# Side-chain swaps in a nanobody designed against a HicB-like antitoxin

The target was the HicB-like antitoxin of toxin-antitoxin system domain-containing protein.

Target sequence, possibly a single domain: MKKAFRYNIIFRPEPEGGFTAIIPSLPGCVTHGRNLLEAKRMATDAIEGYIASLEKHKEPIPNDEENFFASVEVKSIHVHG

Starting nanobody, numbered sequentially along the chain: QWQLVESGGGLVQAGGSLRLSCTASGFTFSLYVMGWYRQTAGNEREWVALILTRGHAVYADSVKGRFTISRDNAKNTVYLQMNSLKPEDTAVYYCTANRPIGASGLLRYWGQGTPVTVSS

Co-folded model of the target and the binder:
């Protein structure tokens, strides 16, 4: 089975509602959606267009297949005082 | 000092067309994802279109097929061609410039807005 290309997406909630999607491995790939489902759909479309452009110009194509994001909790932000 | 200056708004009859422009200064235009949002009297701000640094355009479903976003990096200008306008398109249209900062940050600039009124 051929491996699919995978890209990590950061969703930023907007104060006025909706989400901005940022794809860190693709510089300048930013989209928006009214909700998380739409933001993911728009991001998918943007990623595909971005990759098509890279392919056309014979540029390296990043792949997040082996990369992931995780979160940890840390001590209070008052650590300096 | 950065600036985004919108123009091209006005009053137009339903079915008509308008072309919005947004001219940028004070930053490297070609590195920014440019876009348009709008805000109606009903008070929900709505994303309209984005054009990525490499030229790919993404549209909200409500405007797809009627609106076209484009950019001219030599003139530091982004355009929104609005065709087949409906009264529902009445809003203040805002230009935005967006640049990712690091892995997760976003630098976003907003213009002052240009009003568009579509009469029935």

All structures and effects on binding came from computation rather than measurement, and should be read as presumably reasonable guesses.

## 1. R54S

The CDR2 swap R54S was predicted to be harmful, so the starting design remained the reference, the best design so far. Neither version could be placed reliably on the target, leaving no contacts to explain the difference.

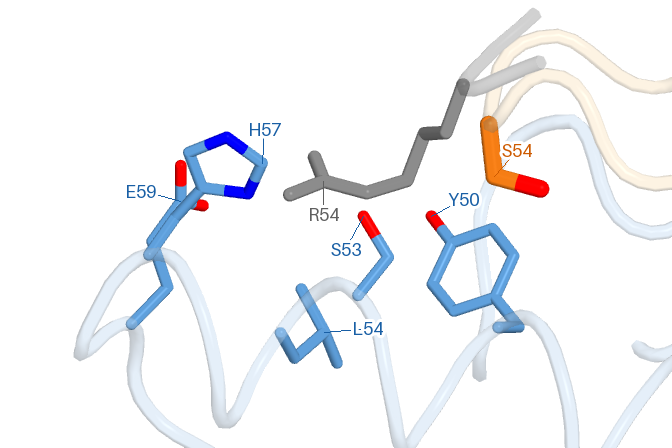
R54S beside target Y50, S53, L54 and E59, with the old side chain gray, the new one orange and target residues blue. Each close-up shows one of several predicted models, with close polar atoms joined by dashes; the discussion ignores those that don't recur across predictions.

## 2. V58Q

V58Q, also in CDR2, was predicted to be beneficial and became the reference. The nanobody now adopted a defined position, with Q58 hydrogen bonding to target T31, D45 and the backbone of M42, and packing against M42. Glutamine's amide can donate and accept hydrogen bonds, which probably supplied an anchor that valine could not.

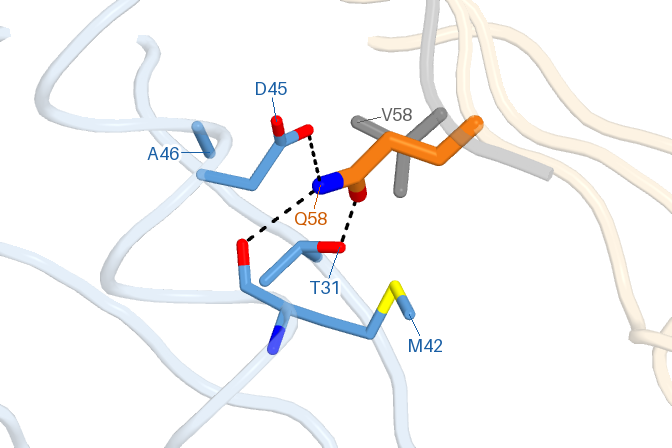
V58Q with target T31, M42, D45 and A46.

## 3. V33Q

In CDR1, V33Q ranked worse and was discarded. Valine had only grazed target G28 and V30, yet with glutamine the binding geometry became uncertain. A longer, polar side chain may have fitted poorly against this small nonpolar patch.

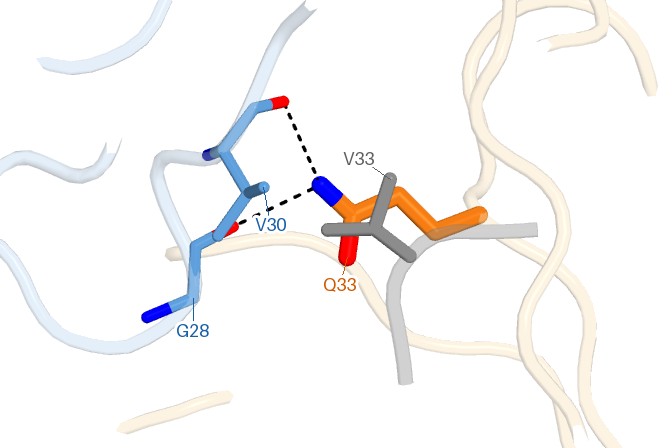
V33Q with target G28 and V30.

## 4. L52I and R108K

Together, L52I in CDR2 and R108K in CDR3 were predicted to be advantageous, and both were kept. Leucine had rested on target C29 and A46, whereas isoleucine met target Y50. Lysine preserved arginine's salt bridge to target E14 and added one to E16. Binder V33 and T53 also gained packing on target G28, and binder R54 on target L54. Better shape fit and charge pairing could both have contributed, but this trial did not separate them.

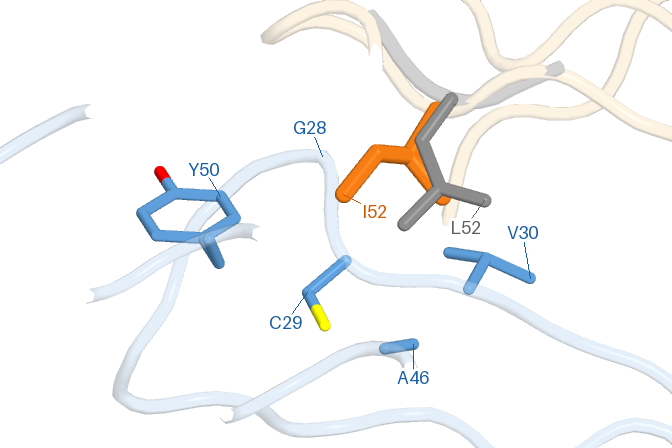
L52I among target G28, C29, A46 and Y50.

## 5. N98V

The CDR3 swap N98V ranked better and was carried forward. Asparagine had made no lasting contact, while valine lightly touched target V30. A nonpolar side chain may have suited that neighbour, although so faint a contact explained little.

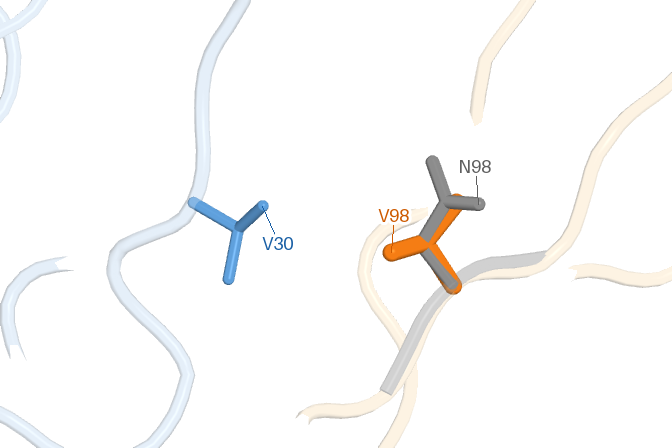
N98V near target V30.

## 6. P100G

P100G in CDR3 was predicted to be neutral, and the reference kept proline. Packing against target I22 and V30 dwindled to a glancing contact with V30, suggesting that the proline ring offered little net benefit.

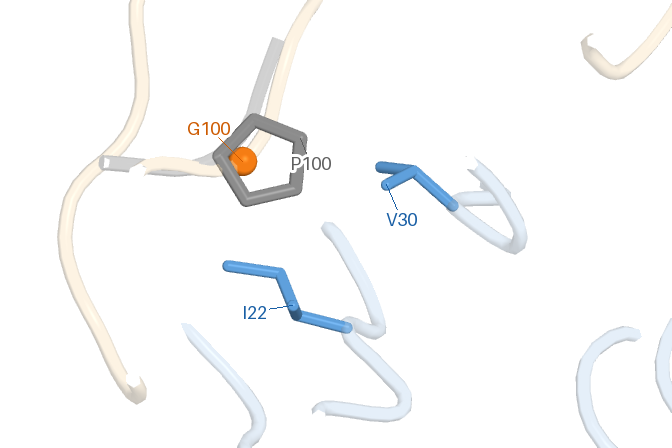
P100G with target I22 and V30.

## 7. R54Y, H56N, S104V and L106W

Combining R54Y and H56N in CDR2 with S104V and L106W in CDR3 was predicted to be severely damaging, and none was kept. In the reference, R54 and H56 had gripped the target helix bearing D45 and Y50, while S104 and L106 lay on target strand residues I10, R12, T20 and I22. The variant had no reliable placement, perhaps because both patches were disturbed at once, but no single swap could be blamed.

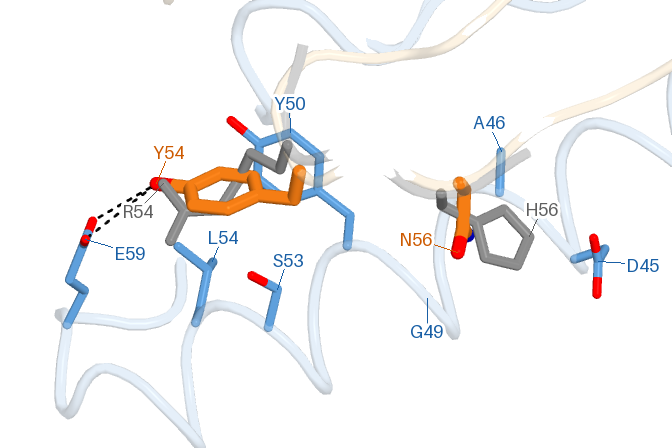
R54Y and H56N with target D45, G49, Y50, S53 and E59.

## 8. R54H

The single CDR2 swap R54H ranked worse and was dropped. Arginine had packed along target Y50, S53 and L54, hydrogen bonded to S53 and formed a salt bridge with E59. Histidine retained only the packing on target Y50 and S53, probably lacking the reach and steady positive charge for the rest.

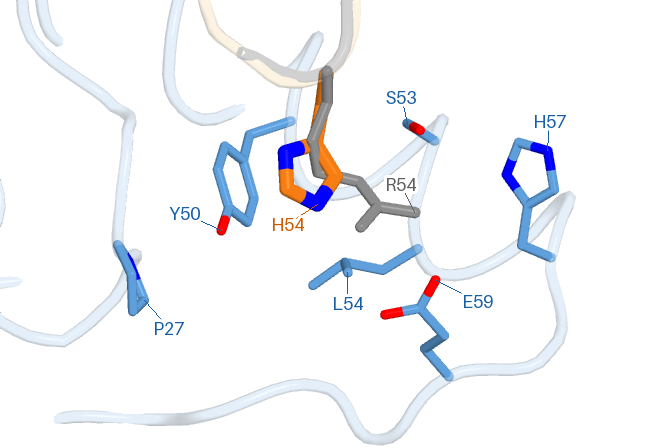
R54H with target Y50, S53, L54 and E59.

## 9. Q58V

The CDR2 reversion Q58V was predicted to be deleterious, so glutamine stayed. Valine packed against target T31, D45 and A46 but could not replace the amide's hydrogen bonds. Binder Y37 exchanged its hydrogen bond to target E14 for one to H32, and binder K108 lost its salt bridge to E14. New packing on target H32 and C29 apparently did not compensate, suggesting that Q58 helped align the wider interface.

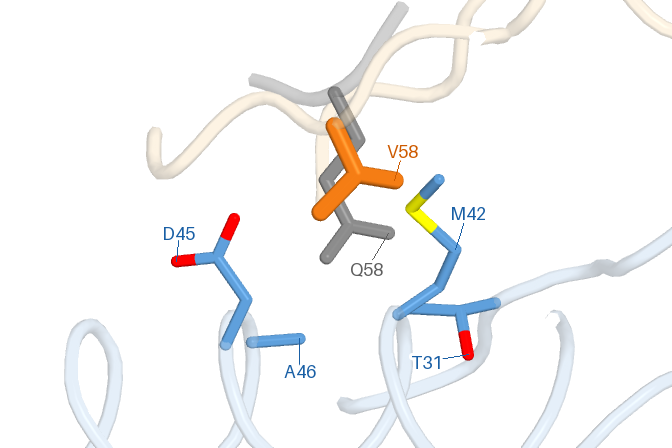
Q58V with target T31, M42, D45 and A46.

## 10. R54N

R54N in CDR2 ranked far worse and was rejected. Asparagine merely brushed target G49, Y50 and S53, without arginine's hydrogen bond or salt bridge. The packing of binder I52 also shifted from target Y50 to C29, and that of binder H56 from target D45 to A46. A short, neutral side chain seemed to unsettle the surrounding loop.

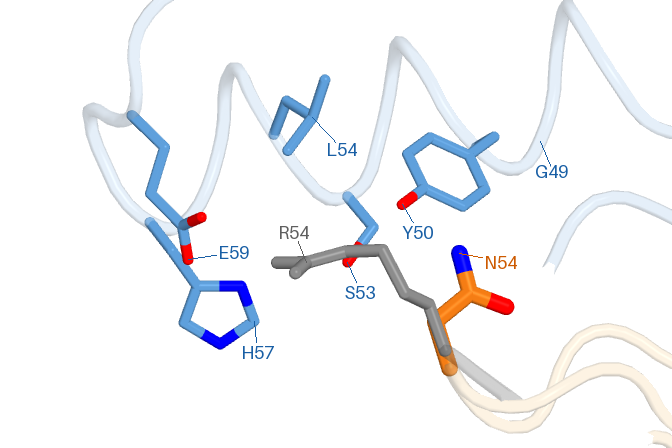
R54N with target G49, Y50, S53 and E59.

## 11. S104W and L106I

The CDR3 pair S104W and L106I was predicted to be harmful, leaving the reference unchanged. Tryptophan reproduced serine's packing on target I10 and its backbone hydrogen bond to target R12, gaining nothing visible from its bulk. Isoleucine kept leucine's contacts with target R12 and I22 but lost T20. That loss was a plausible cause, though neither swap was tested alone.

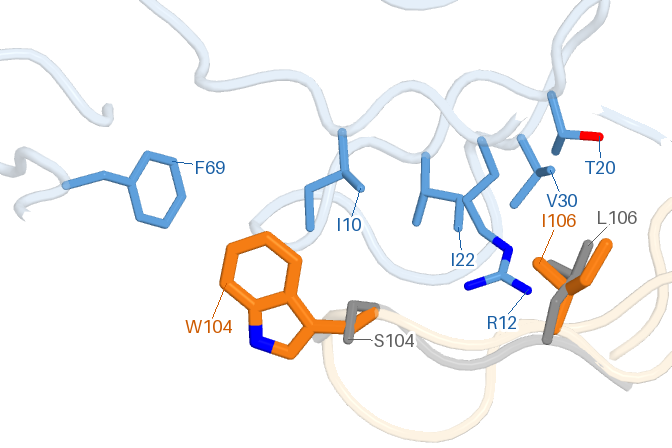
S104W and L106I with target I10, R12, T20 and I22.

## 12. I52N, Q58N, S104T and L106E

With I52N and Q58N in CDR2 and S104T and L106E in CDR3, the design ranked far worse and was set aside. No dependable complex emerged. Polar groups had replaced the hydrophobic side chains covering target Y50 and I22, and the shorter amide at binder position 58 may have fallen short of target T31 and D45. Their separate effects remained unknown.

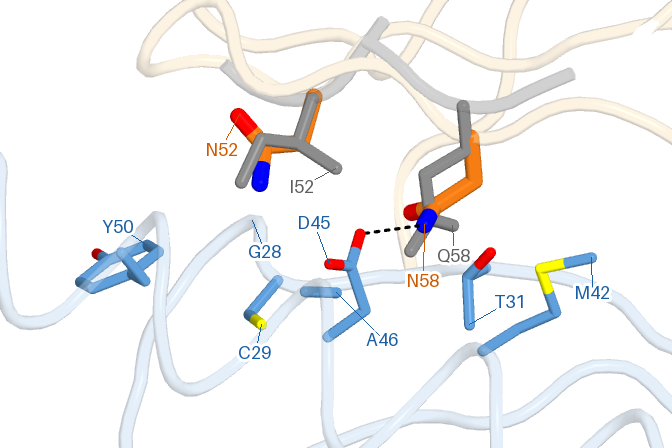
I52N and Q58N with target T31, M42, D45 and Y50.

## 13. I52L

Restoring leucine in CDR2 through I52L was predicted to be damaging, and isoleucine was retained. The side chain moved from target Y50 back to C29. Binder V33 and T53 lost their packing on target V30 and G28, respectively, and binder Y37 lost its hydrogen bond to target E14. Because the two residues are isomers, the preference probably reflected where the side chain branched.

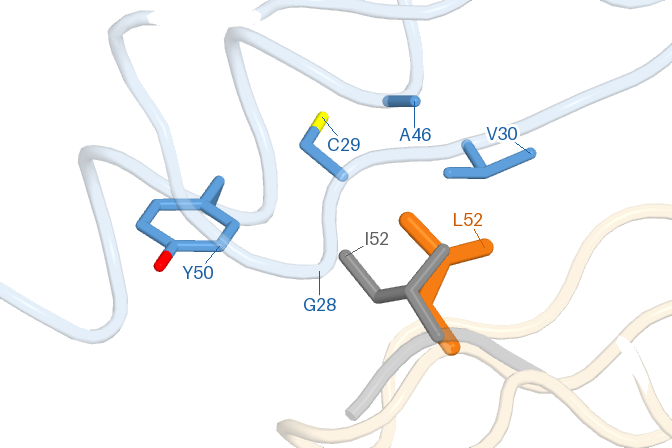
I52L with target G28, C29, V30 and Y50.

## 14. A57Q, P100R, A103G and S104G

A57Q in CDR2, with P100R, A103G and S104G in CDR3, was predicted to be helpful, and all four entered the reference. Q57 grazed target D45, where alanine had made no stable contact, and R100 packed on target I22 and P24 instead of I22 and V30. The glycines gave up contacts, including those with target I10 and the hydrogen bond to R12. Binder H56 meanwhile gained a hydrogen bond to the target D45 backbone and packing on A46. These gains may have outweighed the losses, but credit could not be assigned to any one swap.

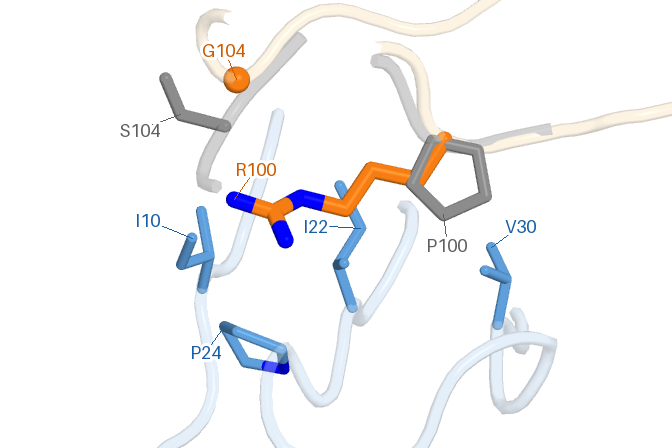
P100R and S104G with target I10, I22, P24 and V30.

## 15. I52L and T53A

Pairing I52L with T53A in CDR2 was predicted to be strongly deleterious, and neither was adopted. Leucine again traded target Y50 for C29. Threonine had held target G28 through packing and both backbone and side-chain hydrogen bonds, whereas alanine scarcely reached it. Binder Y37 lost its bond to target E14, and binder R54 its packing on target S53 and L54. The penalty exceeded that of I52L alone, implicating the loss of threonine, although the reference had since changed.

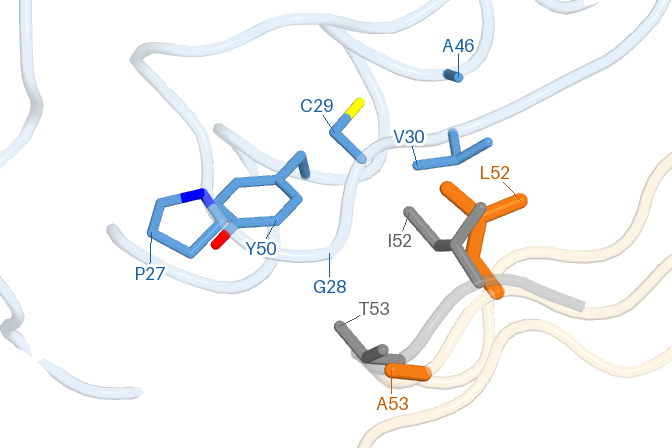
I52L and T53A with target G28, C29 and Y50.

## 16. V98D and G104E

The CDR3 swaps V98D and G104E ranked far worse and were discarded. The old residues had lightly touched target V30 and R12, respectively, and the variant could not be positioned with confidence. Burying a carboxylate near target V30, or adding negative charge to a face that met target E14 and E16, may have been responsible.

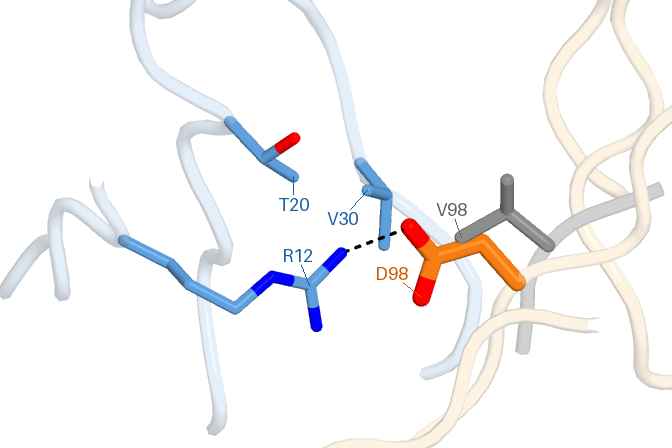
V98D with target R12, T20 and V30.

## 17. R100L

R100L in CDR3 was predicted to be harmful, so arginine remained. Leucine still packed against target I22 but no longer met P24. Since arginine had shown no salt bridge here, its advantage over leucine may have come from reach.

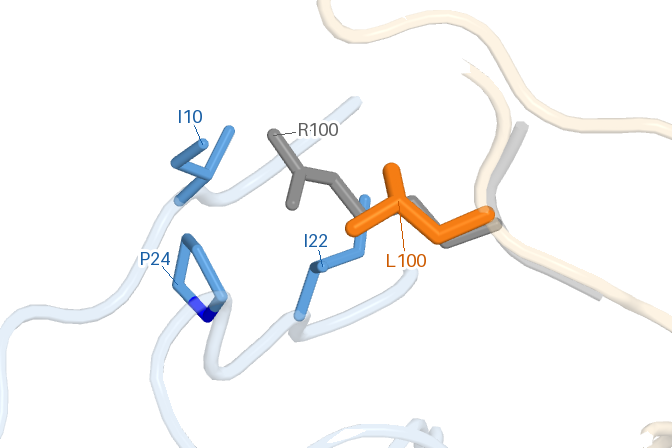
R100L with target I10, I22 and P24.

## 18. T53S and R100G

T53S in CDR2 combined with R100G in CDR3 ranked worse, and the reference stood. Serine, which also carries a hydroxyl, preserved threonine's interactions with target G28. Glycine lost target I22 and P24 and only skimmed V30. Binder V98 gained packing on target V30, while binder H56 lost it on target A46. The contacts pointed to R100G as the likelier cause, without isolating it.

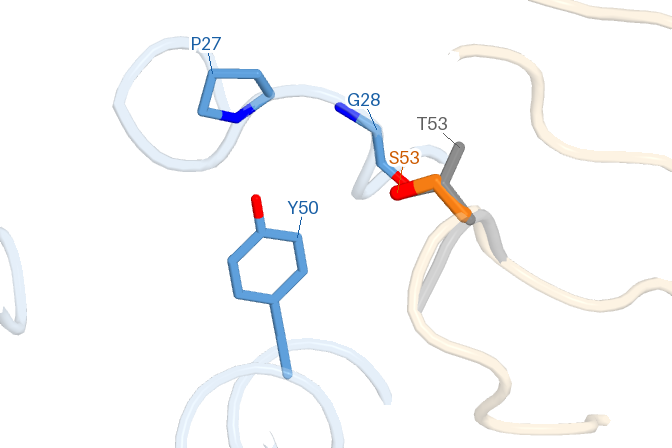
T53S with target P27, G28 and Y50.

## 19. I52N and H56Y

The CDR2 swaps I52N and H56Y were predicted to be deleterious and were not kept. Asparagine made only faint contact with target G28 and Y50, replacing isoleucine's packing on Y50. Tyrosine kept histidine's packing and its hydrogen bond to the target D45 side chain, but lost the bond to that residue's backbone. Binder R54 also slipped off target L54. Either swap could have contributed.

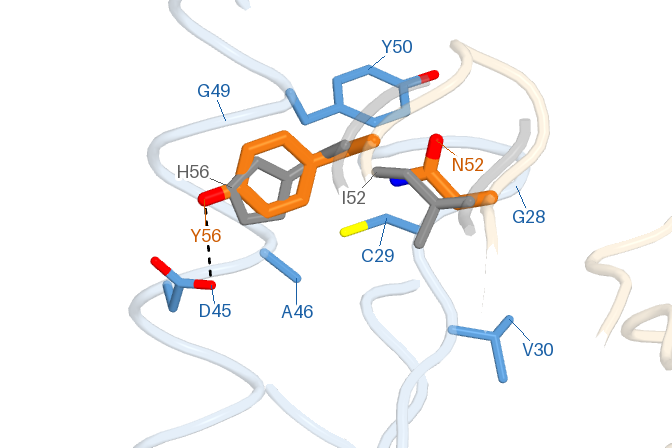
I52N and H56Y with target G28, D45, A46, G49 and Y50.

## The final design and what the predictions favored

The best design was the reference from trial 14, carrying L52I, A57Q, V58Q, N98V, P100R, A103G, S104G and R108K. It ranked far better than the start, and its interface was predicted with moderate confidence.

Final sequence: QWQLVESGGGLVQAGGSLRLSCTASGFTFSLYVMGWYRQTAGNEREWVALIITRGHQQYADSVKGRFTISRDNAKNTVYLQMNSLKPEDTAVYYCTAVRRIGGGGLLKYWGQGTPVTVSS

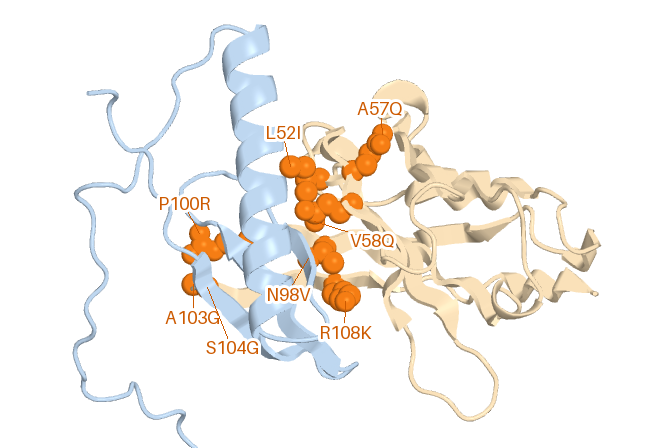
The final complex, with the target pale blue, the binder pale orange and side chains differing from the start shown as orange spheres.

The predictions favored a CDR2 closely matched to the target's helix and neighbouring residues. Binder position 58 called for glutamine's amide against target T31, M42 and D45, and position 54 for a long, positive arginine reaching target E59. Isoleucine was preferred at binder position 52, against target Y50. A small hydroxyl side chain at 53 and histidine at 56 supplied hydrogen bonds to target G28 and D45, respectively, though neither position was varied alone.

In CDR3, the favored design placed valine at 98 near target V30, arginine at 100 across target I22 and P24, leucine at 106 on the target strands, and lysine at 108 beside target E14 and E16. Binder V33 and L50 and the framework residues Y37, W47 and W110 completed the interface.

The predictions argued against shorter side chains at binder position 54, valine at 58, glutamine at 33 and leucine at 52 or 100. On the less direct evidence of combined swaps, they also disfavored removing the hydroxyl at 53, making 52 polar, placing tryptophan at 104 or 106, and introducing acidic residues at 98, 104 or 106.